# A nanobody against a bacterial DUF192 protein

Our target is a bacterial protein containing a DUF192 domain. The site we are looking at combines a helical stretch, a few strand residues and a broad spread of loops, where aromatic side chains lie among polar and charged ones.

The target sequence: MRVISTRRFAQFLIPFLAFGAVACSPVDARAPQTASKATASPLALIPAKFGEIELQLELARTPQEQQTGLMNRKSLPENQGMLFIFEQEKTLGFWMKNTLIPLSIAFLNSKLEIVDIQEMQALDETTHISLKPALYALEMNQAWFKKHSIQVGTKLTVSLPEAASQP

The starting nanobody: QVQLVETGGGLVQAGGSLRLSCAASGNISSFNGPGWFRQAPGKQRELVAAITSSTGIRYADSVKGRFTISRDNTKGSVYLQMNSLKPEDTAVYYCAAGAKPDYRTVDIYWGRGTQVTVSS

The predicted pose of the binder on its target:
Amino acid sequence: MRVISTRRFAQFLIPFLAFGAVACSPVDARAPQTASKATASPLALIPAKFGEIELQLELARTPQEQQTGLMNRKSLPENQGMLFIFEQEKTLGFWMKNTLIPLSIAFLNSKLEIVDIQEMQALDETTHISLKPALYALEMNQAWFKKHSIQVGTKLTVSLPEAASQP
Amino acid sequence: QVQLVETGGGLVQAGGSLRLSCAASGNISSFNGPGWFRQAPGKQRELVAAITSSTGIRYADSVKGRFTISRDNTKGSVYLQMNSLKPEDTAVYYCAAGAKPDYRTVDIYWGRGTQVTVSS
């Protein structure tokens, strides 16, 4: 085997261990470690709605998630986006550095109501400043809100895990 | 360290004009999307005008046609010309600009504000 692997069958480890339990150990040789092969790809998706319009959202909660955003993505499925969750309602700023696809951004207040919508061009390093204070920002493909007739004042329905408001 | 400083506020009668100026200390090319915001007593700070690209400008609906934002890159200054002032324009006016980090979120830097009071 190349590889990649292996070394150590050794892991049978185990003496038994006596345990009668040990008889079943070897099966694990079959499950090679996929450890840390965490993909840098999308975070887990959470369902959300604007009225009857359904969408699926990655949540950007930690500073690291928010710093990266949708950078380096080559595409985004039509009804998928990213919801940025901040700790304090304030005027927000976003730009499109290292962001390869054009996006629309909606800024939402603490009641999940849209207070501002802007269109952002790929790689545009002009800062987009929210019109009003916001607790959330939602990024979708360019023109998505207009295509679905979603306007300022529309409320996002989503069930956020409490852990999402974390550190 | 970055500073934004507003000047030009004051008391003016309705129908009058004021011109606000904002100067940045430090390297002006380090800022993006300069704009003017205002906050009236008991209200949230809100956008008045912003430069959104080399040719793009955004105005709040309430000031469109009366206020004009402009920029002098040689002096590193941003201006707000306010004409046909109304009592509802009374507020503290703030200059704002985004820093240029390597991140998707951009820190907004604010000036200290200048009071504009429009009497009827």
């Amino acid at each position: 085997m190349r590889v990649i692997s292996t070394r150590r069958f050794a892991q049978f480890l185990i003496p038994f261990l006596a345990f009668g339990a040990v008889a079943c150990s070897p099966v694990d040789a079959r499950a090679p470690q996929t450890a840390s092969k965490a993909t840098a790809s999308p975070l887990a998706l959470i369902p959300a709605k604007f009225g009857e319009i359904e969408l699926q959202l990655e949540l950007a909660r930690t500073p690291q998630e928010q710093q990266t955003g949708l950078m380096n993505r080559k595409s985004l499925p039509e009804n998928q986006g990213m919801l940025f969750i901040f700790e304090q309602e304030k005027t927000l700023g976003f730009w499109m550095k290292n962001t390869l696809i054009p996006l629309s951004i909606a800024f939402l207040n603490s009641k999940l109501e849209i207070v501002d919508i802007q269109e952002m061009q790929a790689l545009d390093e002009t800062t987009h400043i929210s019109l009003k204070p916001a607790l959330y920002a939602l990024e979708m493909n360019q023109a998505w809100f207009k295509k679905h007739s979603i306007q300022v004042g529309t409320k996002l329905t989503v069930s956020l895990p409490e852990a999402a408001s974390q550190p | 360290q970055v500073q934004l400083v507003e000047t030009g506020g004051g008391l003016v009668q309705a129908g009058g004009s004021l011109r606000l100026s904002c100067a940045a200390s430090g390297n002006i090319s380090s800022f993006n999307g300069p704009g003017w915001f205002r906050q009236a007593p008991g209200k949230q700070r809100e956008l008045v005008a912003a430069i959104t690209s080399s040719t793009g400008i955004r105005y709040a609906d309430s000031v469109k046609g009366r206020f004009t934002i402009s920029r002098d890159n040689t002096k590193g200054s941003v201006y707000l010309q306010m004409n046909s002032l109304k009592p509802e324009d009374t507020a503290v006016y703030y200059c704002a600009a985004g820093a240029k980090p390597d991140y998707r979120t951009v820190d907004i830097y604010w000036g200290r504000g200048t009071q504009v009071t429009v009497s009827s």

Everything here, structures and binding outcomes alike, is a computer prediction and not a measurement. Both chains are numbered sequentially, without an antibody numbering scheme.

At the start, the binder's CDR3 runs along target G93 to K97, with binder R104 reaching target E139. CDR1, CDR2 and the framework add contacts around it. A script chooses the swaps, always in the binder, and each mutant is built on the running best and compared with it.

## The CDR3 tip and the target's W95 loop

We begin with S53Q/R58I/Y103I/R104I. In CDR2, S53 grazes target T126 and R58 forms a salt bridge with target D116. In CDR3, Y103 rests on target Q67, while R104 lies against target M71 and bonds to Q67, W95, T99 and E139. Predicted binding after these swaps is much weaker. No reliable pose emerges, plausibly because isoleucine cannot replace either arginine's polar contacts.

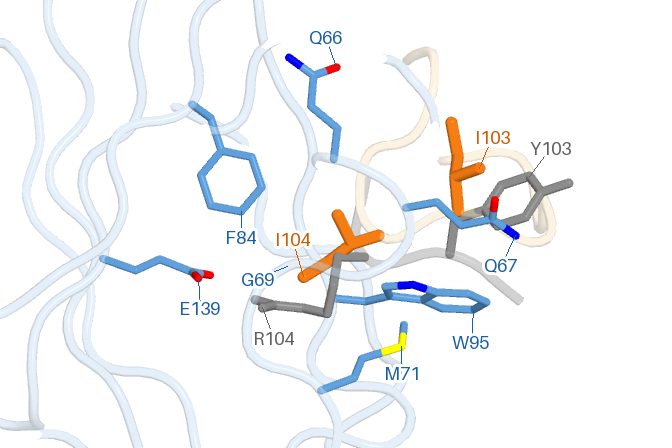
R104I and Y103I near target Q67, M71, W95 and E139, with old side chains gray, new ones orange and target residues blue. In every panel, a dashed line is a polar contact in that particular model; the description keeps to bonds found in a majority of the models.

Next comes N32K/K100W/R104T/T105H. N32, in CDR1, hydrogen-bonds to the backbone of target E125. K100 leans on target W95, T105 sits on target F86 and F94, and R104 holds its polar network. With these swaps in place, modelled binding is far weaker than for the running best. The complex is too uncertain to inspect, but threonine is probably too short to reach target E139.

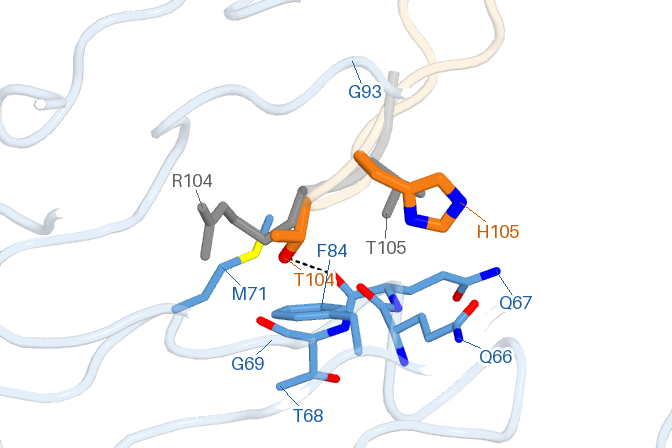
R104T and T105H near target Q66, Q67, M71 and F84.

Now take T52R/A99L/K100Y/Y103W. T52, in CDR2, brushes target T126, A99 has no lasting partner, and K100 and Y103 lie on target W95 and Q67. Once these swaps are introduced, the predicted interaction weakens. Both new aromatics keep the old contacts, L99 stays unengaged, and R52 gains hydrogen bonds to target Q118 and T126. The contacts don't explain the decline.

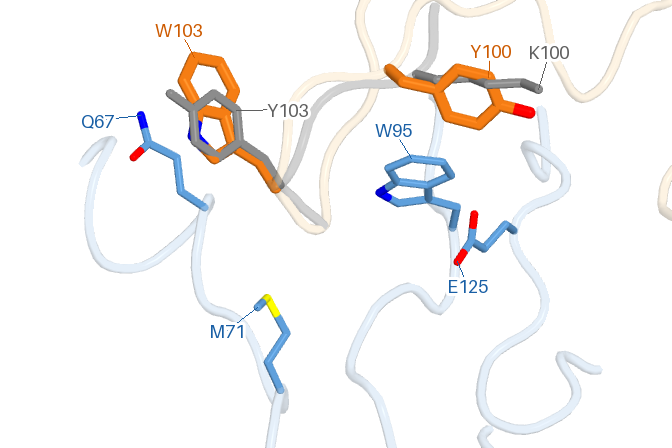
Y103W and K100Y beside target Q67, M71, W95 and E125.

T52L/R58K/R104Q/T105I replaces the light touch on target T126, both salt-bridging arginines and the threonine on target F86 and F94. In the model, this binder appears to match the running best, so we keep the starting design. Q104 retains the backbone bonds and hydrogen-bonds to target E139 and L70. K58 loses target D116, but I105 adds packing on target Q66 and F84, and L52 on Q118 and L131. Glutamine may be long and polar enough to stand in for R104, with the extra packing offsetting the lost salt bridges.

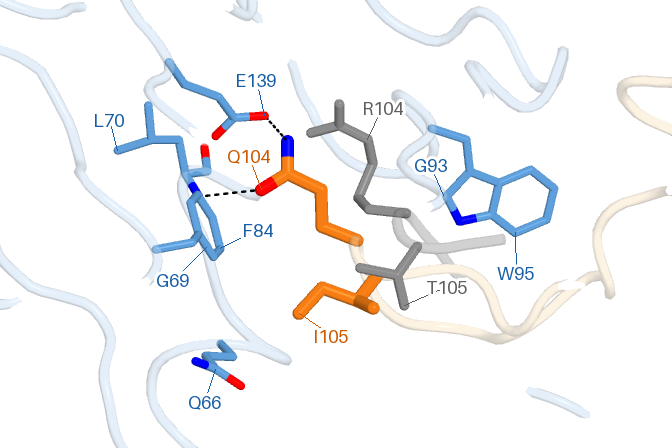
R104Q and T105I among target Q66, L70, F84, W95 and E139.

Consider S53H/R104V/T105W/I108N. Besides S53 near target T126, R104 at E139 and T105 on the phenylalanines, this changes I108, which covers target G93 and I129. Relative to the running best, the swaps are predicted to strongly disfavor complex formation. The model settles on no placement. Valine offers no polar group, tryptophan may crowd the site and asparagine removes hydrophobic surface, and we cannot separate these effects.

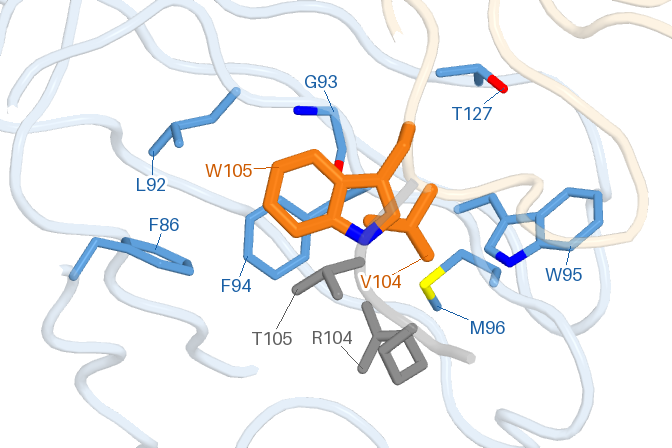
R104V and T105W, laid onto the earlier design's pose, near target F86, F94 and W95.

N32T/S53H/R104L/I108L alters two residues beside target T126, the arginine bridging to target E139 and the isoleucine on target I129. If the binder undergoes these swaps, its complex is expected to form far less readily. Again the pose is unresolved. Leucine could mimic arginine's hydrocarbon stem, but it lacks the bonding tip.

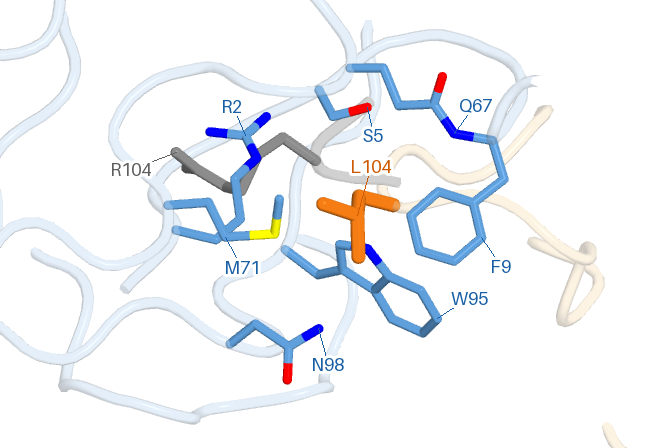
R104L with target Q67, M71, W95 and N98.

In N32F/S53N/R104D, we change the hydrogen-bond partner of target E125, the serine near T126 and the salt-bridge partner of E139. Computed binding afterward is much weaker, with no dependable pose. Aspartate would bring a negative charge toward target E139, a likely source of repulsion.

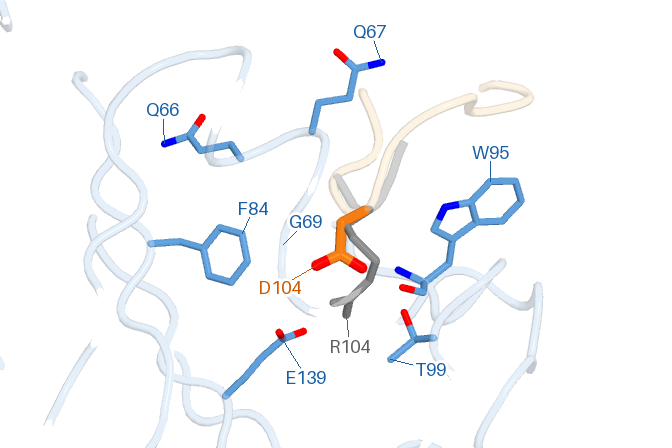
R104D near target Q67, W95, T99 and E139.

## CDR3 along the target's aromatic patch

T52E/Y103F/T105R/V106A involves T52 near target T126, Y103 on Q67 and T105 on F86 and F94. V106 bonds to the backbone of target G93 and nestles against F94, W95 and T127. With these swaps in place, predicted binding is weaker than for the running best. F103 keeps its contacts and E52 only skims the surface. A106 loses the aromatic packing, while R105 leaves target F94 and brings its positive charge near target K90. Both changes seem ill suited to this patch.

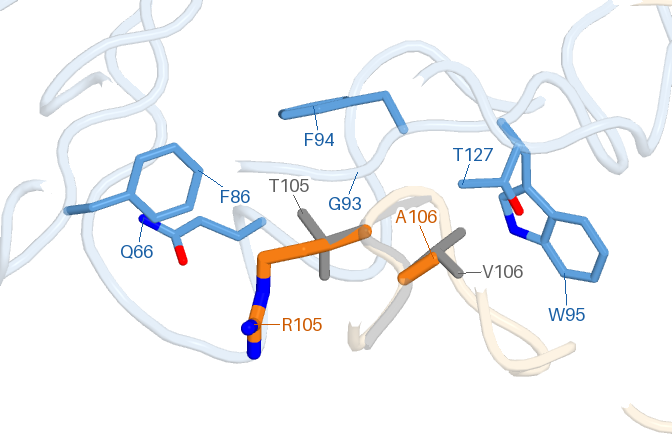
V106A and T105R against target F86, G93, F94 and W95.

R58N/R104W/V106T replaces the arginines paired with target D116 and E139, and the valine against F94 and W95. Once it is introduced, the modelled interaction weakens. N58 has no steady partner, T106 shifts toward target F86, and W104 rests on target Q66 and Q67 without the old polar network. Binder D107 gains a salt bridge to target K90, but that apparently cannot make up for CDR3 losing its hold on target W95.

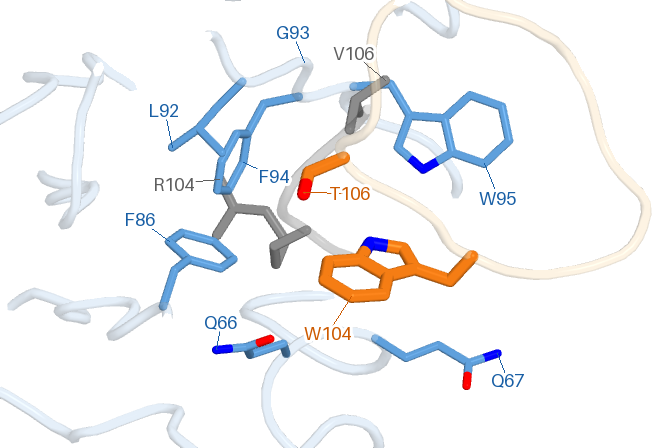
R104W and V106T, with the old binder laid onto the new pose, near target Q66, Q67, F86 and W95.

We turn to G98E/D102N/Y103Q, all in CDR3. G98 lies just within reach of target T127, D102 pairs with target K97, and Y103 rests on Q67. The binder appears, in prediction, to underperform the running best. Q103 keeps its contacts and E98 hydrogen-bonds to target T127, but N102 merely leans on K97. Binder I108 also slips off target I129, and N32 loses its bond to E125. These losses may together outweigh the gain.

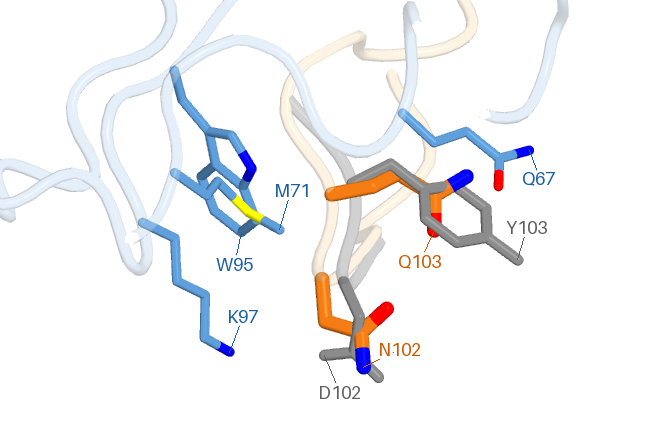
Y103Q and D102N beside target Q67, W95 and K97.

D102I/R104N/T105N/I108Y changes the salt bridges to target K97 and E139 and the side chains on F94 and I129. The computation suggests that it strongly disfavors complex formation, and gives no trustworthy pose. Asparagine is shorter than the glutamine we saw at 104, so polarity without reach may be insufficient.

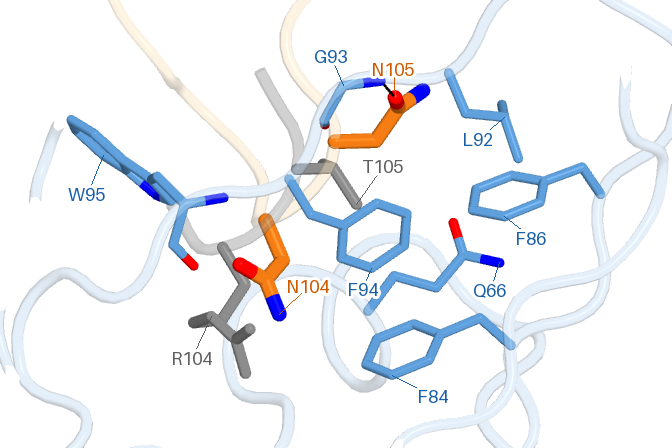
R104N and T105N near target Q66, F86, F94 and W95.

Now G98L/K100Y/Y103G/T105L. The old residues graze target T127, lean on W95, rest on Q67 and sit on F86 and F94, respectively. With these swaps, the complex is expected to form more readily, and this becomes the running best. L98 packs against target T127 and I129, Y100 spans W95 and T127, and L105 adds Q66 and Q67 to the phenylalanines. G103 keeps the backbone bond to target W95, while binder T52 and Q44 gain bonds to target T127 and E89. Fuller hydrophobic packing is a plausible reason, though no single swap can take the credit.

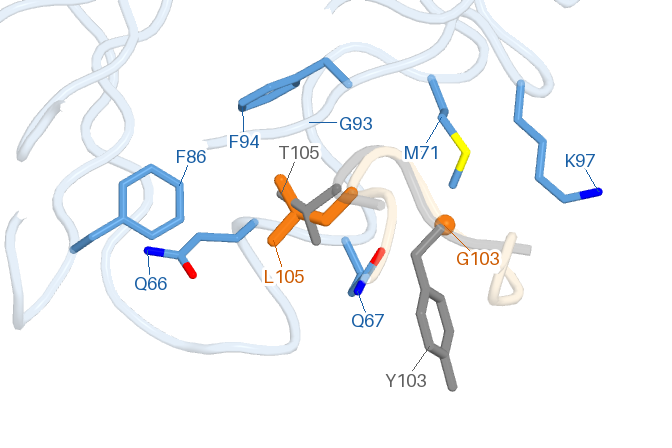
T105L and Y103G among target Q66, Q67, F86 and F94.

## The binder's loops around target T127

P34A stands alone, at a CDR1 position with no steady target contact. Predicted binding after this swap is stronger, and we carry it forward. A34 makes no steady contact either, but binder Y100 now hydrogen-bonds to the backbone of target E125. Removing proline's constraint may let the neighboring loops settle more favorably.

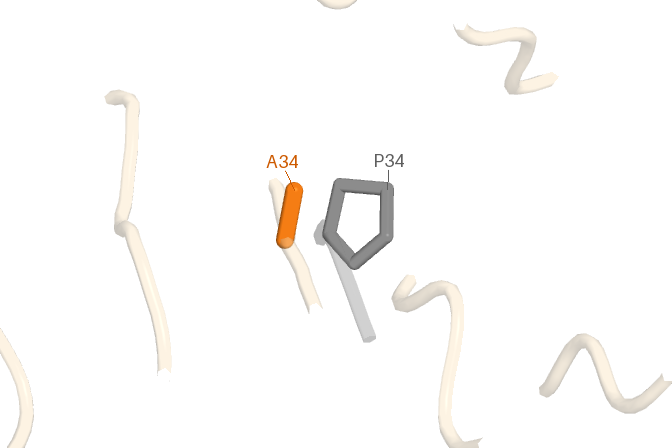
P34A, with no target residue close enough to be drawn.

In I28P/L98R/L105I/Y109F, CDR1's I28 has no regular partner. L98 covers target T127 and I129, L105 occupies the aromatic patch, and Y109 touches target I4. With these swaps in place, modelled binding is far weaker than for the running best. I105 preserves the contacts and P28 adds none. R98 bonds to target T127 but leaves I129, F109 disengages, and binder Y100 loses its bond to E125. A charge at 98 may suit this surface poorly, and proline could also distort CDR1.

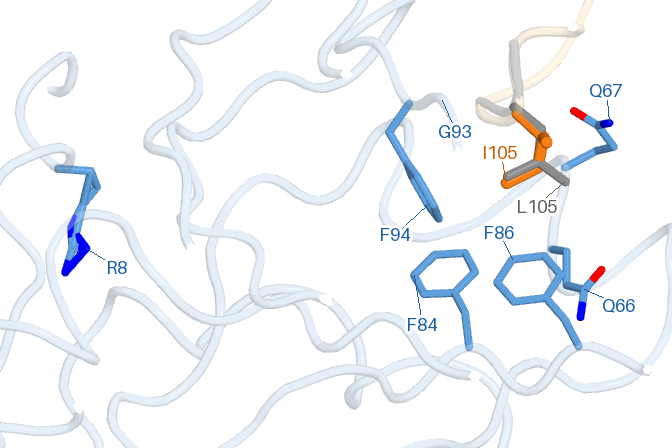
L105I beside target Q66, Q67, F86 and F94.

Next is R58K/Y100F/G103R. R58 holds target D116 and the I129 backbone, Y100 hydrogen-bonds to target E125 and T127, and G103 bonds to W95 through its backbone. Once these swaps are introduced, the predicted interaction weakens sharply. K58 loses both bonds, F100 keeps only packing, and binder T52 lets go of the T127 backbone. R103 touches target Q67 and binder D102 bridges to K97, apparently too little compensation. Lysine at 58 passed in an earlier mutant, so its cost may depend on the accompanying swaps.

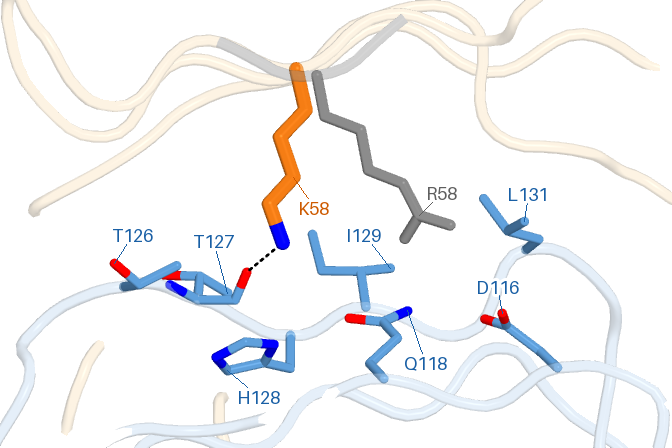
R58K near target D116, Q118, T127 and I129.

## CDR3 and its flanking contacts

Y100I/G103Y/R104Y/D107Y changes three residues engaging target W95, including the arginine paired with E139, plus D107, which skims target R8. In the model, this binder appears to fall far behind the running best. The pose shifts: I100 keeps only target T127, Y103 loses contact, Y104 moves to Q66, F86 and G93, and Y107 brushes K90. Framework contacts go too. A bulky ring at 104 probably cannot sit where arginine does.

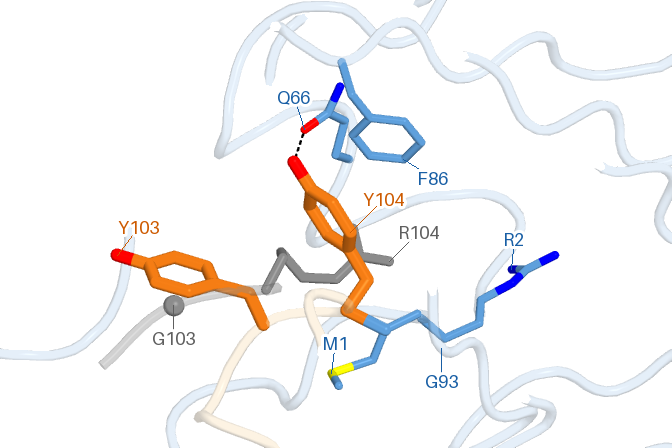
R104Y and G103Y, with the old binder laid onto the new pose, near target Q66, F86 and G93.

R58K/Y100K/L105P/D107E replaces the partners of target D116, W95 and F94, and the aspartate near R8. Relative to the running best, it is predicted to strongly disfavor complex formation. No convincing pose is found. Proline may disrupt the backbone between binder R104 and V106, both of which bond to the target's main chain.

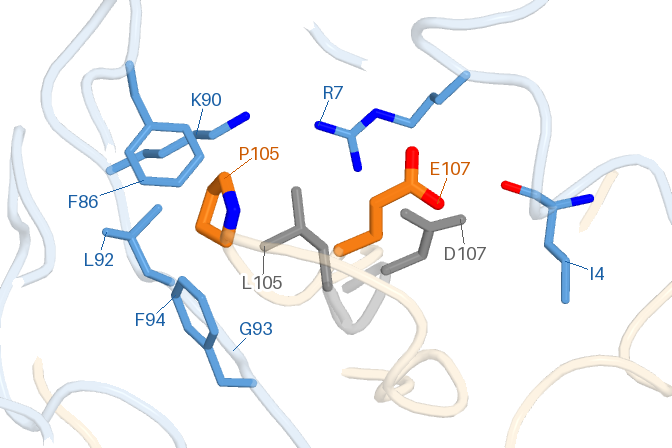
L105P and D107E, laid onto the earlier design's pose, near target F86, K90 and F94.

Consider T52V/P101G/D107H. T52 now bonds through its backbone to target T127, P101 only brushes target W95 and K97, and D107 skims R8. If the binder undergoes these swaps, its complex is expected to form far more readily, and we keep all three. V52 retains the backbone bonds and packs against target T126, while G101 and H107 make no steady contact. Binder D102 gains a contact with target Q67, and a few others fade. The contacts hardly explain so large a gain, although glycine might relieve strain in CDR3.

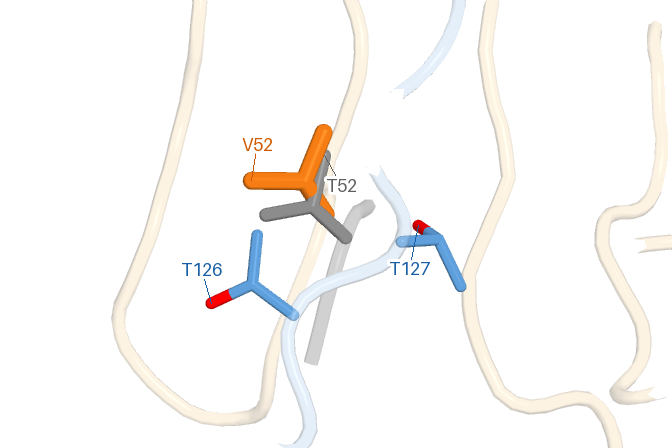
T52V beside target T126 and T127.

## What this target wants from a binder

The overall best carries P34A/T52V/G98L/K100Y/P101G/Y103G/T105L/D107H. Its modelled interface is confident, and it is predicted to bind far better than the starting design.

Its sequence: QVQLVETGGGLVQAGGSLRLSCAASGNISSFNGAGWFRQAPGKQRELVAAIVSSTGIRYADSVKGRFTISRDNTKGSVYLQMNSLKPEDTAVYYCAALAYGDGRLVHIYWGRGTQVTVSS

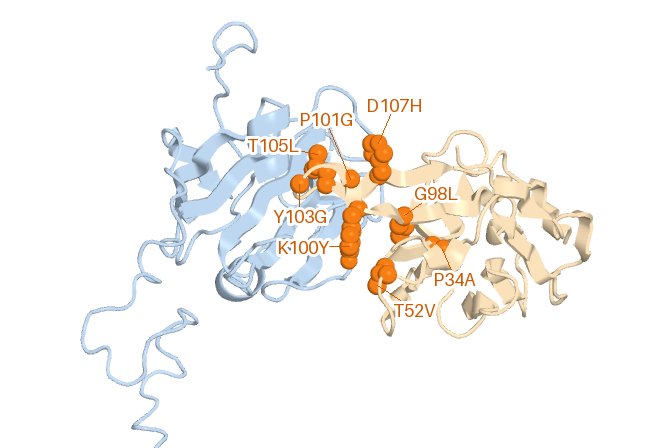
The whole final complex, with the target pale blue, the binder pale orange and side chains that differ from the start as orange spheres.

The predictions favor a CDR3 that bonds to the backbone of target Q67, G93 and W95, with a long, polar side chain at binder position 104 reaching target E139. Arginine fills that role, and glutamine is tolerated in one combination. Every mutant with a shorter, aliphatic or aromatic residue there fares worse, though always alongside other swaps.

Around that anchor, the predictions favor hydrophobic packing: binder L105 on target F86 and F94, V106 against F94 and W95, and L98 and I108 on I129. Binder Y100 offers both a ring for target W95 and a hydroxyl for the E125 backbone. In CDR2, V52 lies along target T126 and T127, and R58 pairs with D116. Framework residues F37, Q44, L47 and W110 complete the interface.

The favored design also has small residues at 34, 101 and 103, though only P34A is tested alone. The predictions argue against charge at 98 or 105, proline at 105, and shrinking V106. They also caution against judging by contacts alone, since a residue that never steadily touches this target can still improve predicted binding.